A helical minibinder against a bacterial plasmid maintenance system killer protein

A tryptophan, set in a helix beside a histidine, is the bulkiest residue of the site considered here on a bacterial plasmid maintenance system killer protein. Nearby helices mix greasy side chains with charged ones.

Target sequence: MHPQQQEEHTWFAKTKGGEWAEAIWHGYAIKKGFPQNLLDVARRKIVMIDAATELRLLKNPPGNHLEKLRGDRTGQYSVRINDQWRACFVWKGGERPYVHSVEIVDYHS

Starting binder, 75 residues: MELSADELLRLAREHFPGFPEAYRAFLRSAAGRRDKLPKDSDLYYFYVILEHKYRALLGPENFEALRRALREAVR

Computed backbone of the complex, before any changes:
């Protein structure tokens, strides 16, 4: 049975990065601030995050660099889009795992 | 329960609106089998994870029916 759609309320962070992730998920236009050439990769990562039945599946490919985050993002994980951009999320485990607070994050230094 | 091809396509579109078209194109391409993709590629693991999800969601028989419908619906 297909899970009920949750992207409007609990799947995406209430941040600019969450707005980007939601737009990428639905195929909405992104006005500015996110590179157009990364849309396909970002969409694939978001879909993988949503579809994964186990967190360990996100360790592949190794280039995902699945990471448990610390500091201000304790409780979150990230997968890599490229050297600058990551998709961050909260993973809720158990028998029926799900993700929430998905957002695109700019890791520029 | 056995689902029609149209219902399977509707469910796939409901989950990810662009996926049926992308997966249909993948199934018709020379790389339409996962073993032909580079094993470290994002695209290989993208399809691995999605196939796991849809197989769990639909069951093995309905998942194979979805794959067939997507392949046939391209042409």
């Amino acid at each position: 049975m297909h899970p009920q759609q949750q992207e409007e309320h609990t799947w995406f962070a209430k941040t600019k990065g969450g707005e980007w992730a939601e737009a990428i998920w639905h195929g909405y236009a992104i006005k500015k601030g996110f590179p157009q050439n990364l849309l396909d990769v970002a969409r694939r990562k978001i879909v993988m995050i949503d579809a994964a039945t186990e967190l360990r599946l996100l360790k592949n490919p190794p280039g995902n660099h699945l990471e448990k985050l610390r500091g201000d993002r304790t409780g979150q994980y990230s997968v890599r889009i490229n050297d600058q951009w990551r998709a961050c999320f909260v993973w809720k485990g158990g028998e029926r795992p799900y993700v929430h607070s998905v957002e695109i994050v700019d890791y520029h230094s | 329960m056995e689902l029609s091809a149209d219902e399977l396509l509707r469910l796939a579109r409901e989950h990810f609106p662009g996926f049926p078209e992308a997966y249909r194109a993948f199934l018709r391409s020379a790389a339409g089998r996962r073993d032909k993709l580079p094993k470290d590629s994002d695209l290989y693991y993208f399809y691995v994870i999605l196939e796991h999800k849809y197989r769990a969601l639909l069951g093995p028989e309905n998942f194979e029916a979805l794959r067939r419908a997507l392949r046939e619906a391209v042409r």

All structures and binding effects were computed, not measured, and could be mistaken. The starting binder had no reliable placement on the target. Every edit below was to the binder.

1. Relative to the starting design, Y45F and L50A weakened the predicted association with the target. These edits removed a hydroxyl and shortened a greasy side chain in helix 3. Neither design docked convincingly, so no contact could explain the decline.

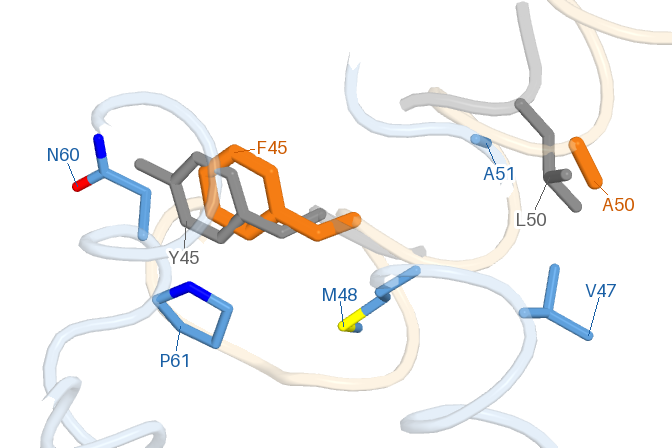
Y45F and L50A near target V47, M48, A51, N60 and P61, with old side chains gray, new ones orange and target residues blue. The close-ups each come from a single predicted structure, whose polar contacts are dashed; some don't hold up in repeat predictions, and the text doesn't count them.

2. The predicted effect of E14Q in helix 1 and I49P in helix 3 on binding was negative. Proline lacks a backbone NH and tends to disrupt helices, a possible cause, but the placement remained too uncertain to say.

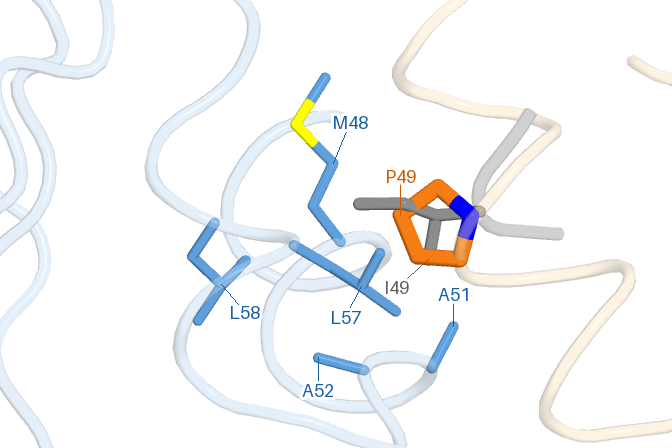
I49P near target M48, A51, A52, L57 and L58.

3. With P17M and F46W, the binder was expected to grip the target worse. One edit loosened the loop after helix 1, and the other enlarged a ring on helix 3. Again there were no dependable contacts to interpret.

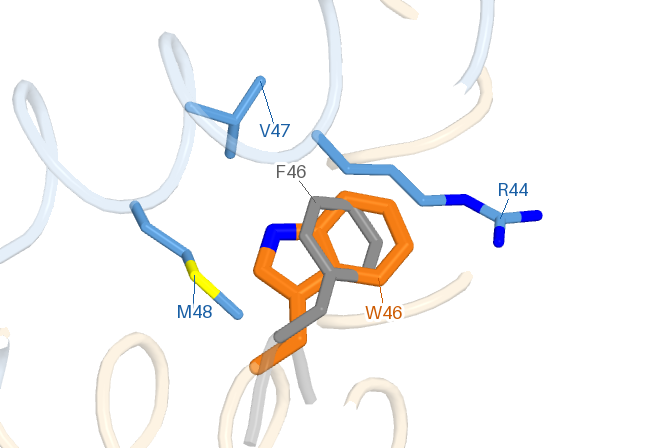
F46W near target R44, V47 and M48.

4. The Y45L and F46W variant, modelled with the target, was seemingly a weaker binder. Trading one ring for leucine while enlarging its neighbour left the docking unresolved, and the starting design remained the best design so far.

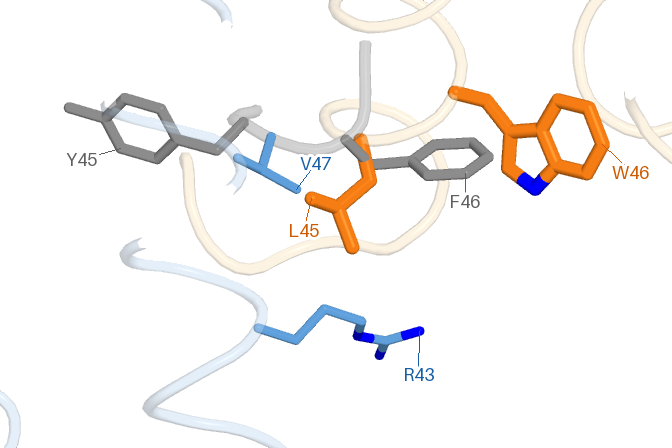
Y45L and F46W near target R43 and V47, with the old binder laid onto the new pose.

5. Relative to the starting design, G18V and Y45W strengthened the predicted association, and both were carried forward. A defined complex emerged, with W45 on helix 3 lying against target loop residues N60 and P61, and V18 in the binder's loop grazing target W25. A broad indole suits a proline ring, while valine restricts a flexible backbone; either could have helped.

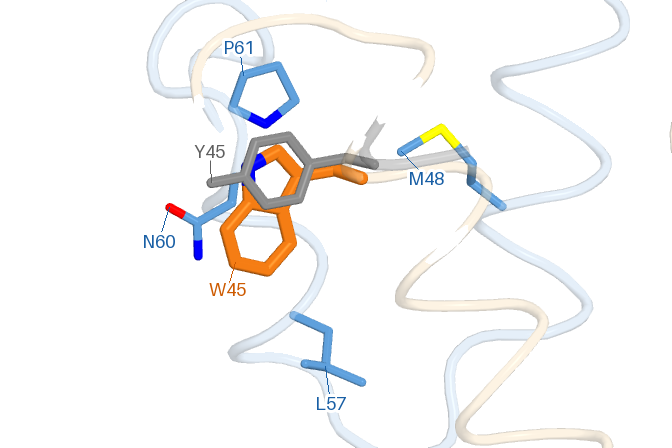
Y45W near target M48, L57, N60 and P61.

6. The computed effect of F19L and A56Q on binding was positive, and both were kept. In the loop, F19 had rested on target R43 and V47; L19 retained V47 and reached W25, perhaps fitting better between these hydrophobic residues. On helix 3, Q56 met target T53, which the short alanine had not steadily reached. Binder K53 also settled against that threonine.

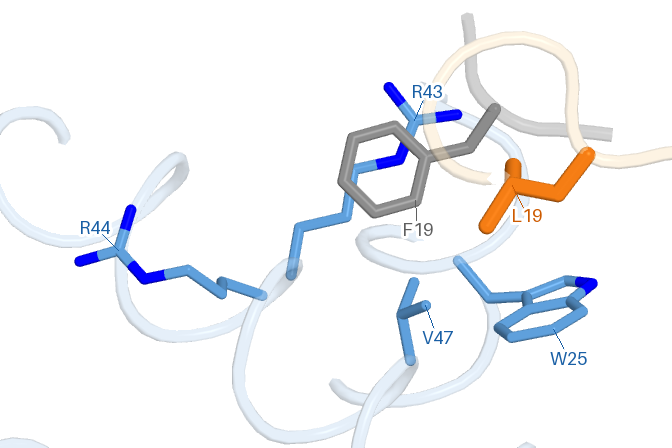
F19L near target W25, R43, R44 and V47.

7. With F46A and H52A, the binder was predicted to grip far worse. F46 had covered target R44, V47 and M48, whereas alanine held only M48. Removing H52 gave up target L57 for a glancing contact with T53. The binder shifted, bringing its P20, A22 and Y23 onto target W25 in place of L19. Losing two rings probably left helix 3 poorly seated.

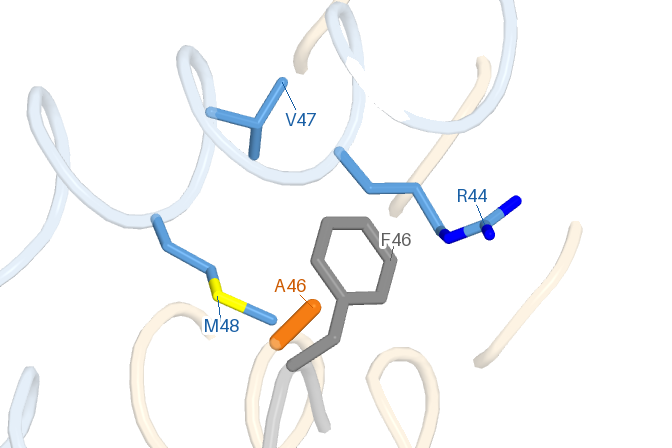
F46A near target R44, V47 and M48.

8. The D42N and I49L variant was seemingly a far weaker binder in the model, and could no longer be placed reliably. On helix 3, D42 had formed a salt bridge with target K45, and I49 had nestled among target M48, A51, A52 and L57. Asparagine lacks the charge and leucine branches differently, so either change could have undone the fit.

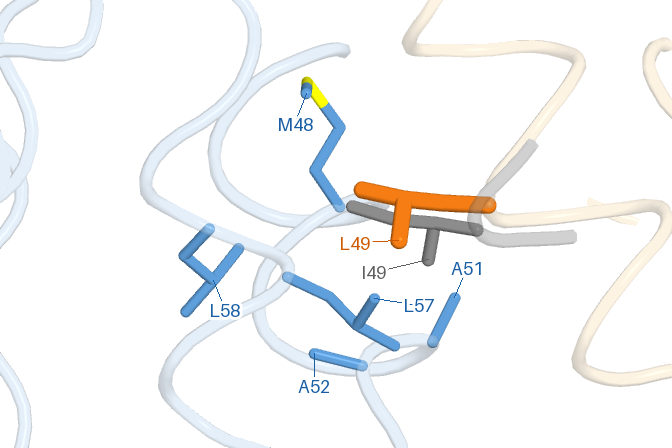
I49L near target M48, A51, A52, L57 and L58.

9. Relative to the best design so far, L19Y and W45Y greatly weakened the predicted association. Y19 lay against target R43, abandoning the leucine's contacts with W25 and V47. Y45 still met target N60 and P61, though with a smaller ring. The contacts pointed toward position 19, but the edits were not separated.

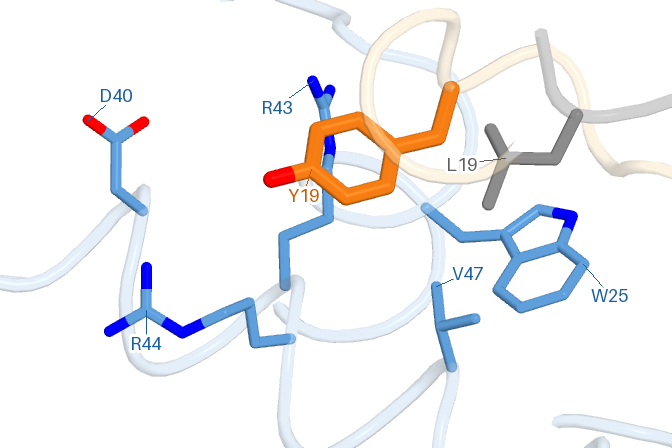
L19Y near target W25, D40, R43, R44 and V47.

10. The predicted effect of H15R and A22V on binding was positive, and both were retained. On helix 2, valine turned alanine's faint contact with target V47 into proper packing, plausibly by filling a gap. Position 15 made no lasting contact with either side chain. Binder F16 and L19 gained target A51 and H26, respectively, while binder K53 left target T53.

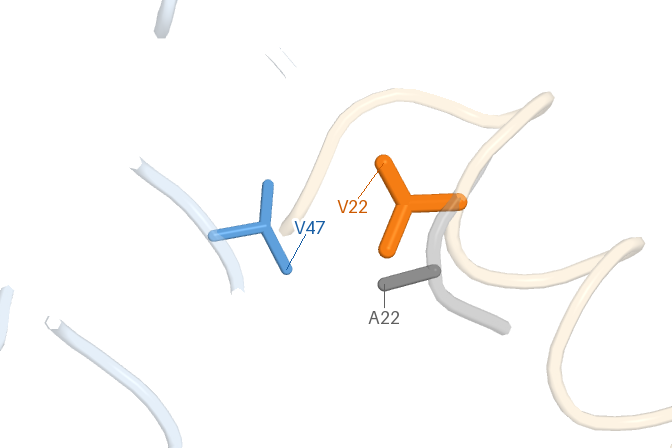
A22V near target V47.

11. With R15H and P17R, the binder was expected to grip far worse. Position 15 still had no steady partner, and R17 only brushed target W25, as proline had. The contacts did not explain the loss, although proline may have helped shape the loop.

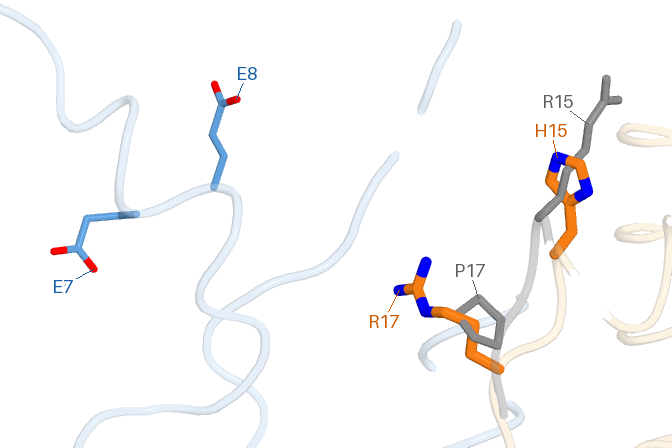
P17R and R15H with target E7 and E8.

12. The D42N and F46A variant, as modelled, was seemingly a far weaker binder and had no dependable placement. It gave up both the charge facing target K45 and the ring covering target R44, V47 and M48. Each edit had appeared in an earlier large decline, but neither was tested alone.

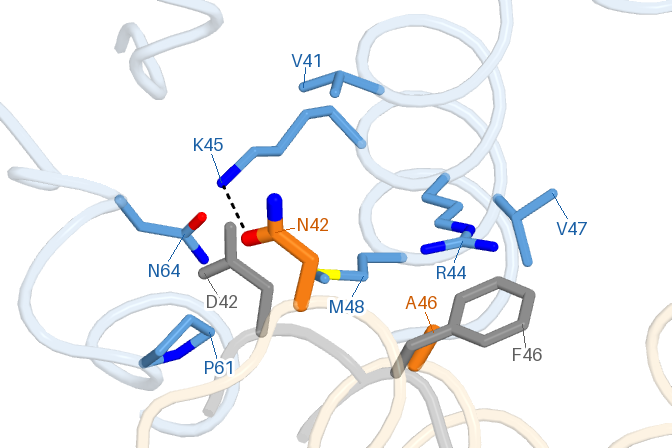
D42N and F46A near target R44, K45, V47, M48 and P61.

13. Relative to the best design so far, F46Y and H52E strengthened the predicted association, and both were adopted. Y46 preserved the contacts with target R44, V47 and M48, while E52 lost target L57 and only skimmed T53. Binder D42 gained target P61, and binder E21 met target R43, at the price of approaching the like-charged D40. These small rearrangements offered no clear explanation for the gain.

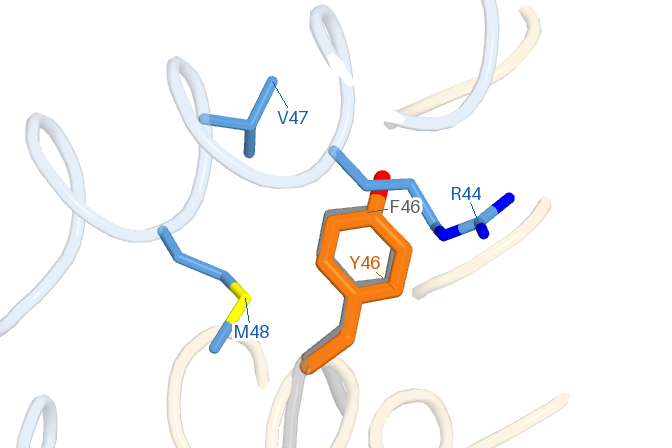
F46Y near target R44, V47 and M48.

14. The computed effect of L43E and L57E, both on helix 3, was neutral, and neither was kept. E43 lost the leucine's marginal contact with target R44, while E57 formed a new salt bridge with target R96. Exposed ion pairs often yield little because water already solvates both charges, though the two edits might also have cancelled.

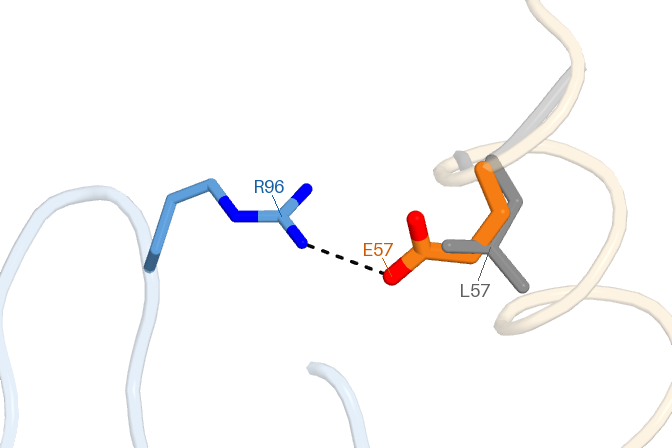
L57E with target R96.

15. With L43E and L50I, the binder was predicted to grip worse. E43 again had no steady partner, and I50 grazed target V47 much as leucine had. Elsewhere, binder V18 lost its packing on target W25, a possible cost, although binder E52 gained target T53 and binder E21 moved away from target D40.

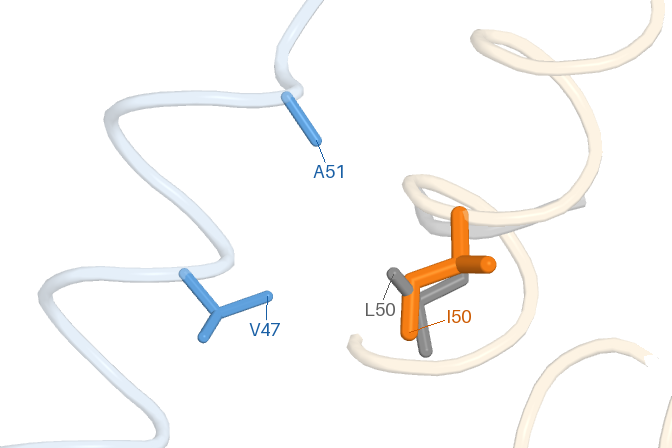
L50I near target V47 and A51.

16. The L43E and Y46A variant was seemingly a far weaker binder when modelled. E43 made only slight contact with target R44. A46 retained target R44 and M48 but lost V47, which binder L50 now met instead. The contacts of binder E21 and D42 with target R43 and P61 also lapsed. Since L43E had appeared in milder outcomes, the missing ring was the likelier cause.

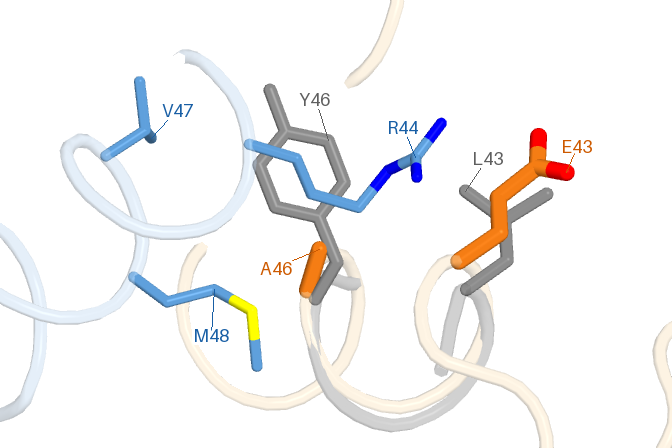
Y46A and L43E near target R44, V47 and M48.

17. Relative to the best design so far, F16Y and E52K strengthened the predicted association, and both were kept. In the loop, F16 had touched target W25 and A51; Y16 kept A51, left W25, and both lay against and hydrogen-bonded to D50. Tyrosine suits such a boundary between greasy and acidic surface. K52 recovered the contact with target L57, presumably through its long hydrocarbon stem.

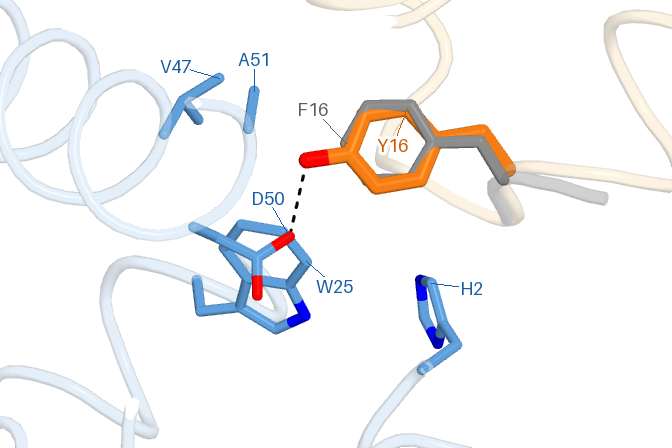
F16Y near target H2, W25, V47, D50 and A51.

This last variant was the best overall, with a confidently modelled interface and far better predicted binding than the start. It carried H15R, F16Y, G18V, F19L, A22V, Y45W, F46Y, H52K and A56Q.

Final binder: MELSADELLRLARERYPVLPEVYRAFLRSAAGRRDKLPKDSDLYWYYVILEKKYRQLLGPENFEALRRALREAVR

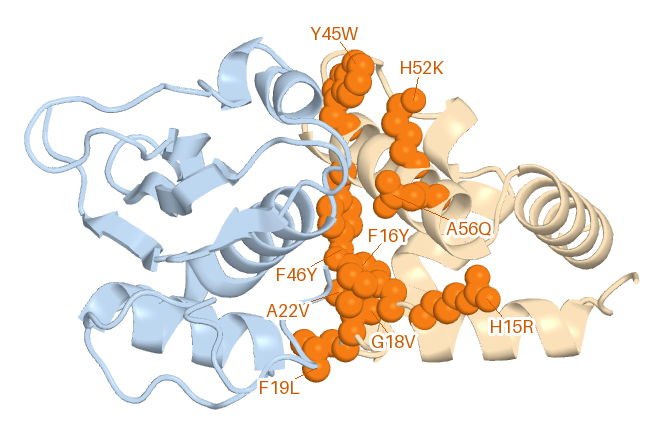
The whole final complex, with the target pale blue, the binder pale orange and side chains that differ from the start as orange spheres.

The predictions favored a binder whose helix 3 covered the target's hydrophobic centre: phenylalanine or tyrosine at 46 over target R44, V47 and M48, isoleucine at 49 among M48, A51, A52 and L57, and tryptophan at 45 against N60 and P61. They also favored aliphatic side chains alongside, with binder V18 and L19 on target W25 and binder V22 on target V47. Around this core, the preferred design paired binder D42 with target K45, E21 with R43, and Y16 with D50, while the long side chains of binder K52 and Q56 reached target L57 and T53.

The edits to avoid, on these predictions, were alanine at 46, asparagine at 42, leucine at 49, tyrosine at 19 and replacement of P17. An added peripheral salt bridge brought no evident benefit. Because edits always came in pairs, each of these preferences remained an inference.